# Designing an antibody Fv against a Sphingomonas immunity protein

The target is immunity protein 8 of a polymorphic toxin system from Sphingomonas.

Target sequence, its residues named without a prefix: MQAELRSLFSSDVDDLRSHAPGEAFCVTLRALIGPSGLPGEESFDFEVCSPDWLAAEVERDVLVSGRFHLFMARFDYEAVERYVAKRVAQATGTDWAEVAAKLARWSRWEFED

Starting Fv, its heavy (H:) and light (L:) chains each numbered sequentially: VH: EVQLQQSGAELVRPGALVKLSCKASGFTFTSYSMHWVKQRPEQGLELIGWIYPGNGETIYDPKFQDKASITADTSSNTAYLQLSSLTSEDTAVYYCARLLFYRFDYWGQGTTLTVSS VL: DIKMTQSPSSMSASLGESVTITCKASRDVIIYLSWYQQKPWKSPKTLIYYTDDLEDGVPSRFSGSGSGQDYSLTISSLESDDTATYYCLQMRGSQWTFGSGTKLELK

Folding the sequences together gives this model.
Amino acid sequence: MQAELRSLFSSDVDDLRSHAPGEAFCVTLRALIGPSGLPGEESFDFEVCSPDWLAAEVERDVLVSGRFHLFMARFDYEAVERYVAKRVAQATGTDWAEVAAKLARWSRWEFED
Amino acid sequence: EVQLQQSGAELVRPGALVKLSCKASGFTFTSYSMHWVKQRPEQGLELIGWIYPGNGETIYDPKFQDKASITADTSSNTAYLQLSSLTSEDTAVYYCARLLFYRFDYWGQGTTLTVSS
Amino acid sequence: DIKMTQSPSSMSASLGESVTITCKASRDVIIYLSWYQQKPWKSPKTLIYYTDDLEDGVPSRFSGSGSGQDYSLTISSLESDDTATYYCLQMRGSQWTFGSGTKLELK
Repeated sequence: MQAELRSLFSSDVDDLRSHAPGEAFCVTLRALIGPSGLPGEESFDFEVCSPDWLAAEVERDVLVSGRFHLFMARFDYEAVERYVAKRVAQATGTDWAEVAAKLARWSRWEFED
Repeated sequence: EVQLQQSGAELVRPGALVKLSCKASGFTFTSYSMHWVKQRPEQGLELIGWIYPGNGETIYDPKFQDKASITADTSSNTAYLQLSSLTSEDTAVYYCARLLFYRFDYWGQGTTLTVSS
Repeated sequence: DIKMTQSPSSMSASLGESVTITCKASRDVIIYLSWYQQKPWKSPKTLIYYTDDLEDGVPSRFSGSGSGQDYSLTISSLESDDTATYYCLQMRGSQWTFGSGTKLELK
């Protein structure tokens, strides 16, 4: 069983393909991911942030967990989509629970305990 | 070395039933989906369906749900495609192919099926 | 159900030229698209997967590009061995669809 990215969107940004924030950004994304070749999907959330955003965040909060974050210097949706779609496709297992657990290592699975 | 060895050419009459085979070697048969692909000279490639031999799950393209039956025998590492109620539209070359990371990385040599009266 | 429109259906080109074959999907297929080469009387062979990843043993003069609904295969510096039919395959969801094929002949 192998994972497939079904869609990638943000509740805060209507058009990700044209989104061009400044040098300090953090964009929350929801990935709908399901088993390749089969119906059904679940949500996996993460943030795409700039190093400048992280620097400001660490200054404010002293310590910030790296989990659930991807970092890039300039926001480029097509580069994000390509990276995420390939990384999702590398998640394999004997059943969906095993696949979803692997995805949960880097994204917030909606059923994670 | 990965190999998919398909059964030999078939010449059959309309209305008959045929079972084509695809014997796998060189990999863990139960760990990969096996897909069947139909090719007619002027129609290109069509996916029929697939089986995951590890759990026996099958999926069919809607066009083939009443035509095709896909099975696997894990003791012989062999996938099967059964075609029923044969017509001239079933005359084609049939391939089996192994799925790996969003591509068919190994293909069988093809089996030619001719449905003729 | 995602329909794939592959263009052109056939083409002729000279040795050393570059050619581009396109596939357009009726819906966004993200990047889950692969390209296959089929020589006469032979089974298909994978060239490219994930839109632009080259299969091991495939010459670097083959390249893929695209996103969303629009995808391309480019063959630079054509060689006589490139005479074949080329197919794209979209692999999003449960109903995967081949393009109709592009027959490439050398002049």

All structures and effects on binding described here are computed predictions, and none is a laboratory measurement.

## Step 1: L:Y32→F

What happens when L:Y32→F removes a single hydroxyl from CDR-L1? The swap is predicted to destabilize the complex severely. The tyrosine lies against target E4, L5 and A85 and hydrogen-bonds to the backbones of the last two. With phenylalanine, the model finds no reliable binding arrangement, suggesting that this site needs some polarity. The starting design remains the template, the best so far, on which the next swap is made.

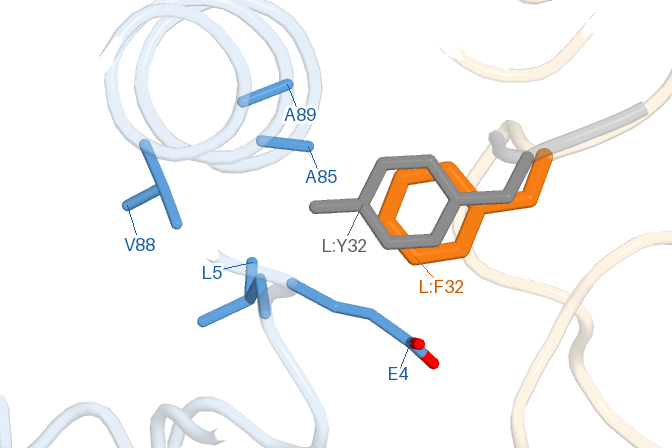
L:Y32→F beside target E4, L5 and A85, with the old side chain gray, the new one orange and target residues blue. In every panel, a dashed line is a polar contact in that particular model; a bond that most other predictions lack is treated as absent in the text.

## Step 2: L:I30→Y, L:Y32→F and L:D52→G

How does L:Y32→F fare alongside L:I30→Y and L:D52→G? The trio ranks far worse and is dropped. In the template, L:I30 touches L5, R6 and E81, while L:D52 forms salt bridges with R82 and K86. The new contacts are uncertain, and since L:Y32→F is so damaging alone, its companions cannot be judged.

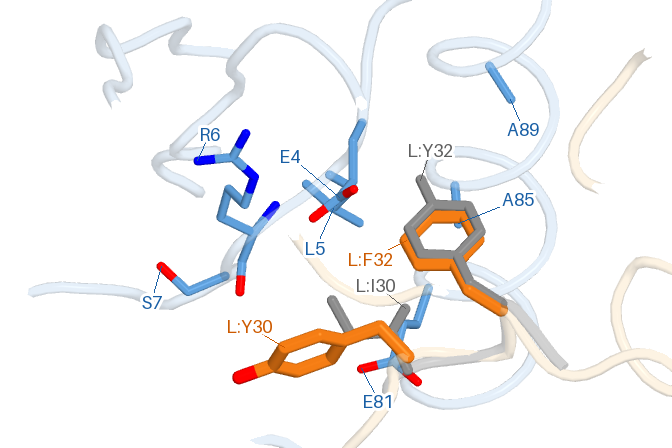
L:Y32→F and L:I30→Y laid onto the earlier pose, near target E4, L5, R6, E81 and A85.

## Step 3: H:F101→H and L:W96→Q

What if H:F101→H and L:W96→Q make both CDR3 loops more polar? The calculation disfavors the pair, so the template stands. H:F101 rests against T92, and L:W96 only grazes S36 and G37. Losing nonpolar surface may be the cost, but the variant cannot be placed with confidence, and either swap could be responsible.

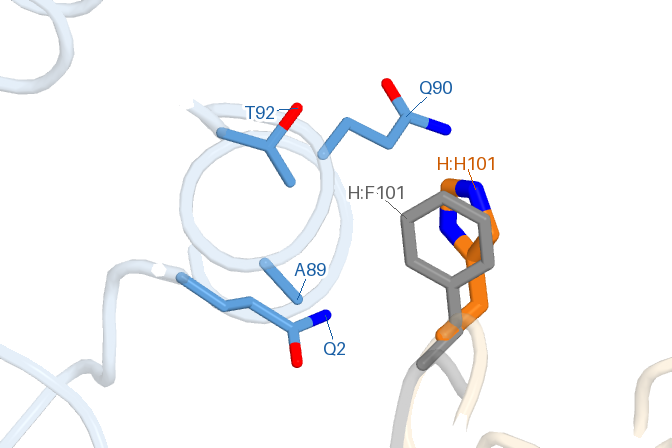
H:F101→H near target Q2, A89, Q90 and T92.

## Step 4: H:W50→V

Does size matter in CDR-H2, where H:W50→V keeps a hydrophobic residue but shrinks it? The swap is predicted to impair binding and is discarded. The tryptophan leans on L38 in a target loop. Valine is probably too short to do the same, although no dependable structure emerges to show it.

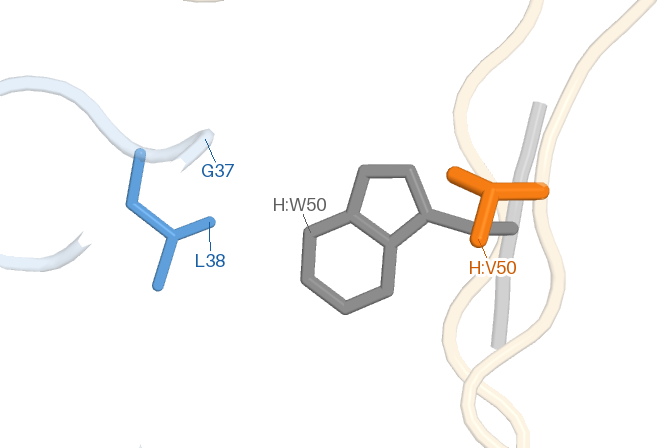
H:W50→V beside target G37 and L38.

## Step 5: L:Y32→H

What does a smaller, polar ring do in L:Y32→H? It ranks about the same, and the template keeps tyrosine. Histidine still meets E4 and L5 but gives up the A85 contact and the backbone hydrogen bonds. Nearby, H:F101 gains contact with Q2 and H:Y102 loses its bond to S36. The bonds of L:Y32 thus seem dispensable, provided the ring stays polar, perhaps because it sits beside polar backbone groups.

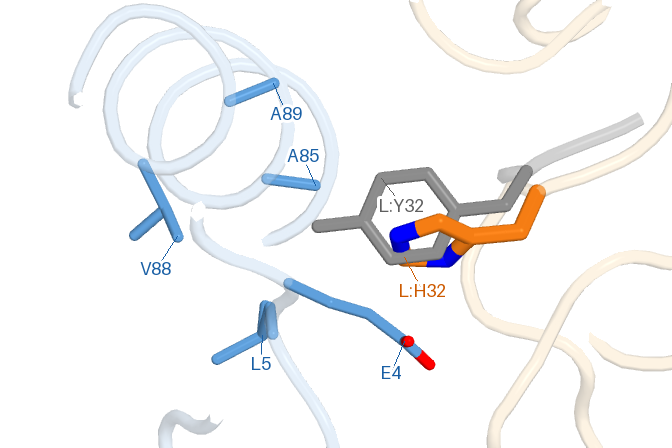
L:Y32→H beside target E4, L5 and A85.

## Step 6: L:D28→S, L:Y50→R and L:R92→K

How does the target respond when L:D28→S, L:Y50→R and L:R92→K make the light chain more positive? By the model, this variant is less likely to bind, and it is set aside. In the template, L:D28 pairs with R17, L:Y50 lies on K86 and A89, and L:R92 bonds to the backbone of R6. Removing a salt bridge and putting arginine near K86 could both hurt, but the new arrangement is unresolved.

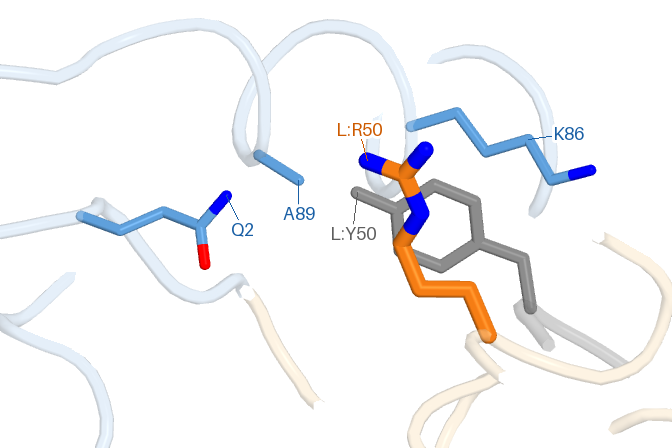
L:Y50→R near target Q2, K86 and A89.

## Step 7: H:Y102→F

What follows when H:Y102→F takes a hydroxyl out of CDR-H3? The design ranks worse, leaving the template unchanged. The tyrosine sits among Q2, E4 and A89 and hydrogen-bonds to E4, S36 and the backbone of A3. No trustworthy pose results with phenylalanine, plausibly because nothing else in this design takes over those polar partners.

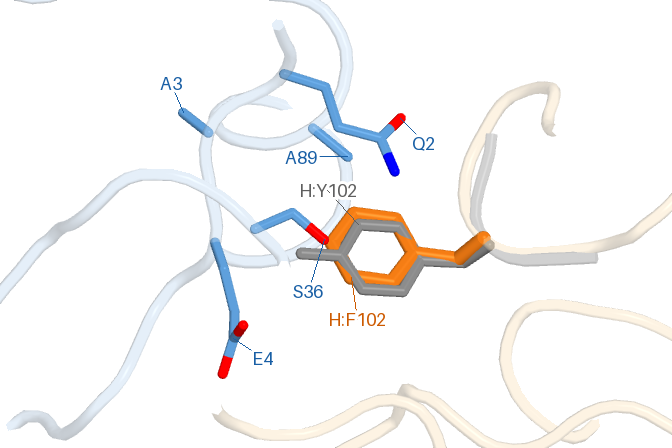
H:Y102→F among target Q2, A3, E4, S36 and A89.

## Step 8: L:D52→Q

And if L:D52→Q neutralizes a charge in CDR-L2? The swap is predicted to improve binding and enters the template. Aspartate's salt bridges with R82 and K86 give way to glutamine lying against R82. That arginine gains a salt bridge with L:D53 and a hydrogen bond to the backbone of L:Y50, while L:Y32 loses its hold on A85. The rearrangement around R82 appears to outweigh the losses.

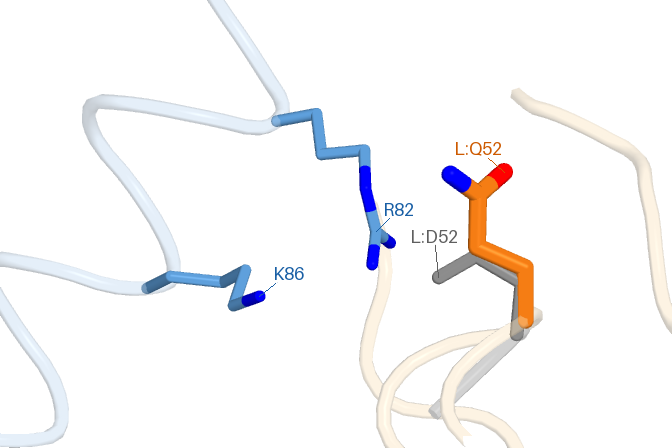
L:D52→Q beside target R82 and K86.

## Step 9: L:S94→Q

What comes of a longer side chain in CDR-L3, with L:S94→Q? Predicted binding is essentially unchanged, so serine stays. Where serine only brushes G37, glutamine reaches L38 and P39. L:Y32 regains its bond to the A85 backbone, but H:Y102 loses its bond to E4, so gains and losses may cancel.

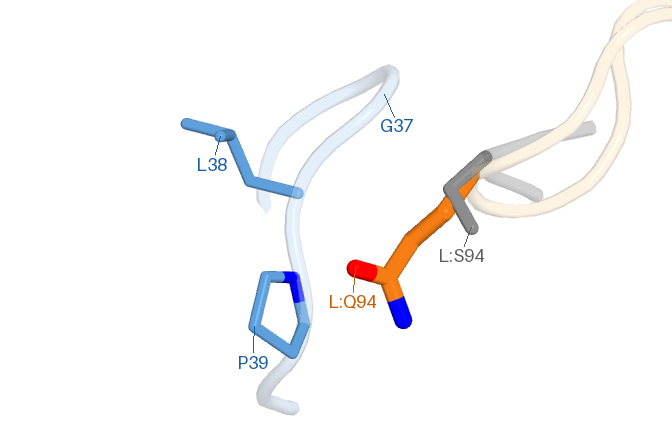
L:S94→Q beside target G37, L38 and P39.

## Step 10: L:I31→Q and L:Y32→T

How does CDR-L1 take the polar pair L:I31→Q and L:Y32→T? The calculation strongly disfavors it, and neither swap is kept. L:I31 lies along the helix at R82, A85 and K86, while L:Y32 covers E4 and L5 on the strand. The variant has no convincing docked position, perhaps because polarity cannot replace that aliphatic and aromatic packing.

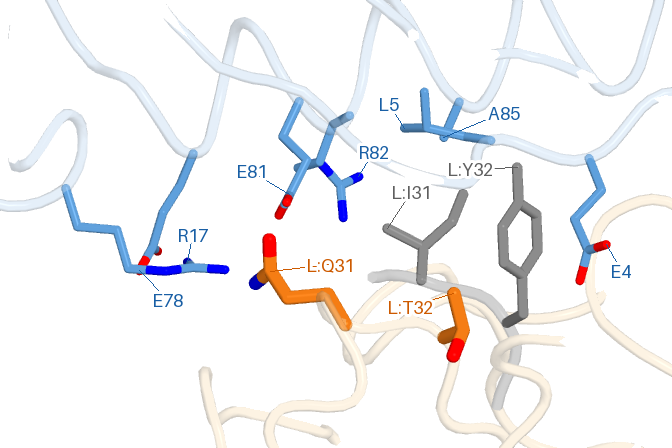
L:I31→Q and L:Y32→T near target E4, L5, R82 and A85.

## Step 11: H:L99→Y and H:Y102→F

What happens when H:Y102→F comes with H:L99→Y? Together they are predicted to stabilize the complex, and both join the template. H:L99 has no lasting target contact, whereas H:Y99 hydrogen-bonds to Q2 and S36. H:F102 loses the hydroxyl's bonds but nestles among Q2, E4, S36 and A89. Since H:Y102→F alone ranks worse on an earlier template, the likely explanation is that H:Y99 takes over part of the polar role.

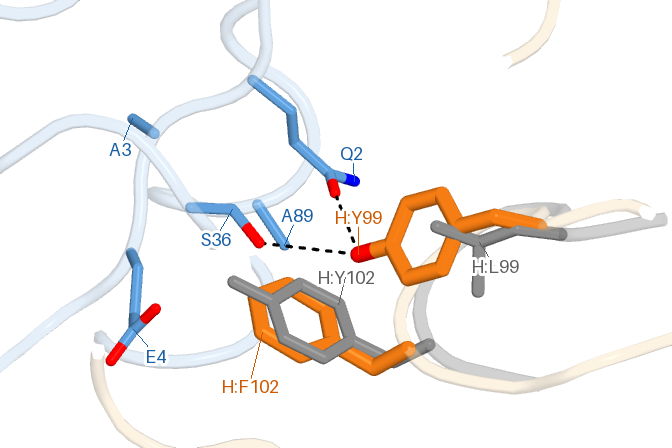
H:Y102→F and H:L99→Y among target Q2, E4, S36 and A89.

## Step 12: H:F102→R

With acidic E4 nearby, what does H:F102→R do? It is predicted to impair binding greatly, so phenylalanine stays. The ring fits between Q2, E4, S36 and A89, whereas the arginine variant settles into no clear pose. A flexible, charged side chain is costly to bury, and possible pairing with E4 apparently does not compensate.

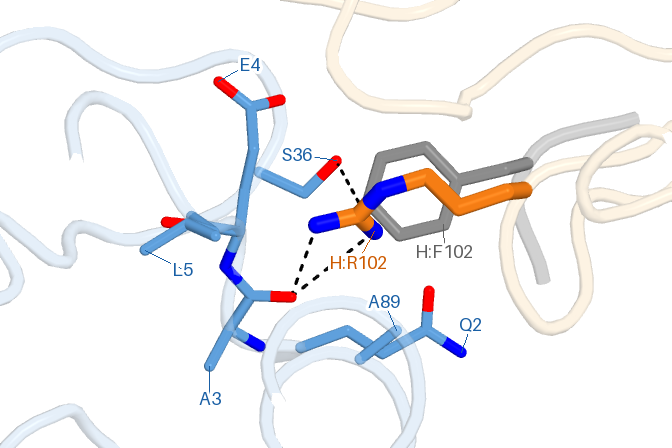
H:F102→R among target Q2, E4, S36 and A89.

## Step 13: H:E57→I and L:Q52→W

What about more hydrophobic CDR2 loops, through H:E57→I and L:Q52→W? The pair ranks far worse and is left behind. H:E57 hardly reaches L38, while L:Q52 rests on R82. Tryptophan might crowd the arrangement around R82, but without a credible structure or separate swaps, this remains a guess.

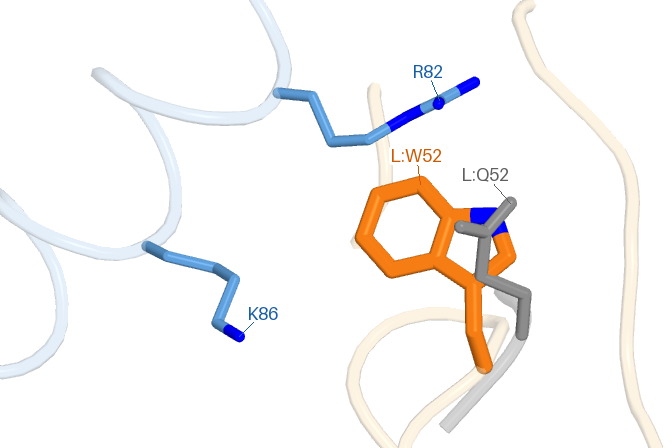
L:Q52→W beside target R82 and K86.

## Step 14: H:Y99→M, H:F102→Y and L:G93→K

Where do H:Y99→M, H:F102→Y and L:G93→K lead? The model finds this design much less likely to bind, and the template holds. Methionine touches Q2 but lacks the bonds of H:Y99 to Q2 and S36, while H:Y102 bonds to S36 and the A3 backbone. L:K93 keeps glycine's backbone bonds and lies against R6, bringing like charges together. That may hurt, though the contacts do not explain so large a drop.

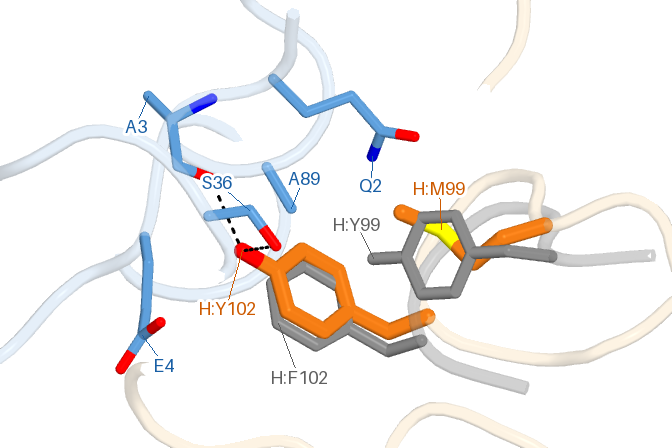
H:F102→Y and H:Y99→M among target Q2, A3, E4, S36 and A89.

## Step 15: L:R92→Y and L:S94→Q

How does L:S94→Q behave when paired with L:R92→Y? The calculation favors the pair, which is carried forward. L:Y92 preserves the hydrogen bond to the R6 backbone and adds packing against that residue, while L:Q94 extends serine's contact with L38 to P39. Replacing a positive charge near R6 with a ring plausibly helps, but L:R92→Y is not tested alone, so the credit stays with the pair.

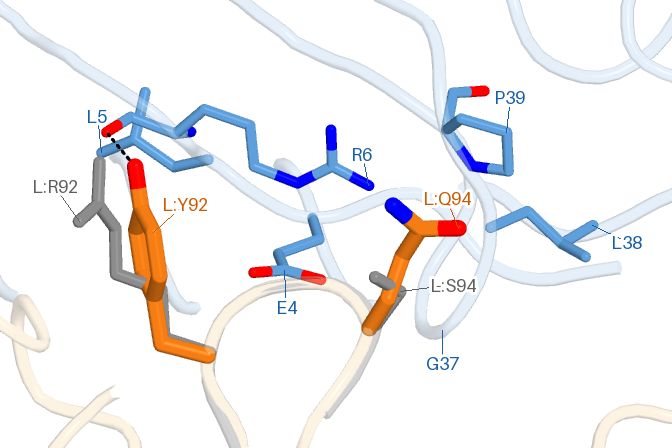
L:S94→Q and L:R92→Y near target R6, G37, L38 and P39.

## Step 16: H:F101→A, L:Y50→F and L:G93→S

What is the sum of H:F101→A, L:Y50→F and L:G93→S? The trio ranks better and becomes the template. H:A101 gives up the ring's packing on Q2 and A89, merely skimming Q2, and H:Y99 loses its bond to Q2. L:F50 retains the contacts with R82 and K86 and picks up A89. L:S93 keeps its backbone bond to E4, adds one with G37 and touches R6. The light chain's gains may offset the heavy chain's losses, but no swap is isolated.

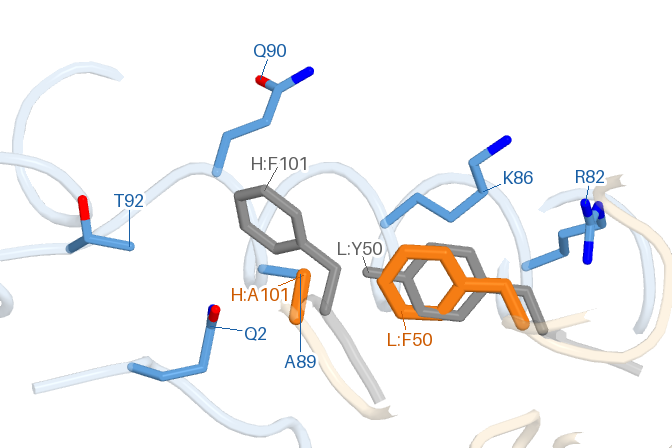
L:Y50→F and H:F101→A near target Q2, R82, K86 and A89.

## Step 17: H:G54→Y and H:L100→D

Do H:G54→Y and H:L100→D shift the prediction? The design ranks about level with the template and is not adopted. Neither original residue has a steady target contact. H:Y54 reaches T94, H:D100 stays out of touch, and CDR-H2 gains contacts with G37 and L38. This extra contact seems to bring little net benefit.

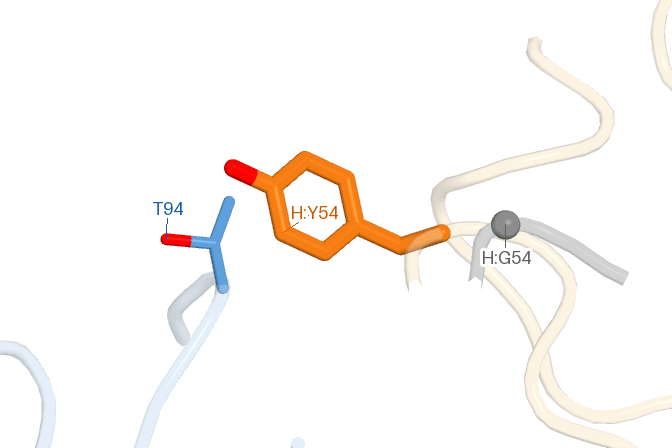
H:G54→Y beside target T94.

## Step 18: L:D28→Y

What does trading a charge for a ring do in L:D28→Y? The predicted stability of the complex hardly moves, and aspartate stays. It forms a salt bridge with R17 but sits near the like-charged E81, whereas tyrosine touches and hydrogen-bonds to both. Relief of repulsion and the new contacts may roughly balance the lost salt bridge.

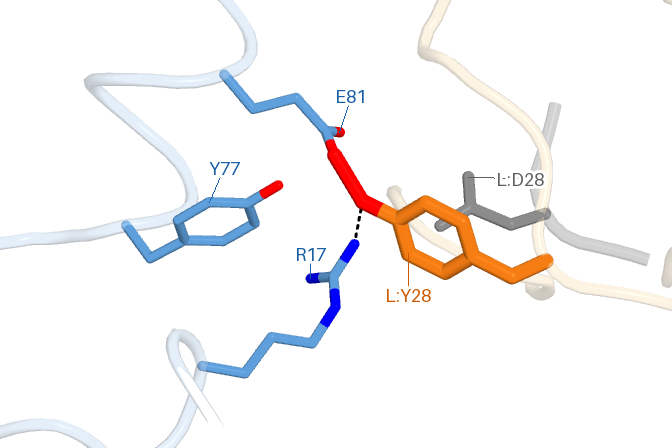
L:D28→Y near target R17, Y77 and E81.

## The final design and what the target wants

The best design is the template from step 16, which ranks far better than the start. It carries H:L99→Y, H:F101→A, H:Y102→F, L:Y50→F, L:D52→Q, L:R92→Y, L:G93→S and L:S94→Q.

Final sequence: VH: EVQLQQSGAELVRPGALVKLSCKASGFTFTSYSMHWVKQRPEQGLELIGWIYPGNGETIYDPKFQDKASITADTSSNTAYLQLSSLTSEDTAVYYCARYLAFRFDYWGQGTTLTVSS VL: DIKMTQSPSSMSASLGESVTITCKASRDVIIYLSWYQQKPWKSPKTLIYFTQDLEDGVPSRFSGSGSGQDYSLTISSLESDDTATYYCLQMYSQQWTFGSGTKLELK

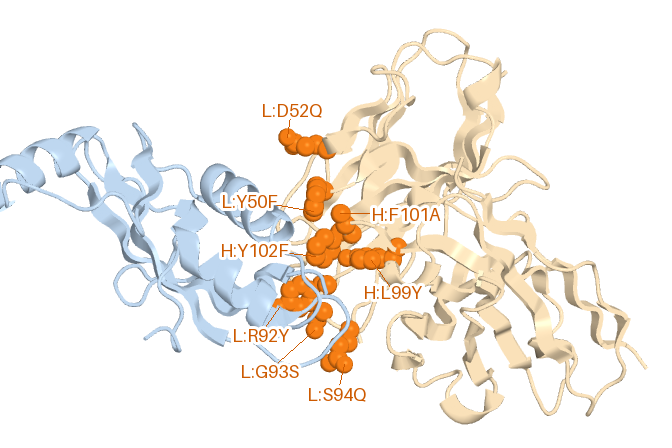
The final complex, with the target pale blue, the binder pale orange and side chains that differ from the start as orange spheres.

Around target Q2, E4, L5 and S36, the predictions favor rings with some polar support: tyrosine or histidine at L:32, and phenylalanine at H:102 when tyrosine at H:99 bonds to S36. Along R6 and the G37 to P39 loop, they favor the uncharged set L:Y92, L:S93 and L:Q94, with bulky H:W50 joining H:I59 against L38.

On the helix from E78 to A89, the favored design places nonpolar L:I30, L:I31 and L:F50, with neutral L:Q52 beside R82 and acidic L:D53 pairing with R82 and K86. At L:28, aspartate and tyrosine serve about equally.

The predictions argue against phenylalanine at L:32, valine at H:50, arginine at H:102, and removing the H:102 hydroxyl without a replacement nearby. More tentatively, because these swaps come only in combinations, they also disfavor positive charge at L:50 or L:93, tryptophan at L:52, and replacing L:I31 and L:Y32 with polar, nonaromatic residues.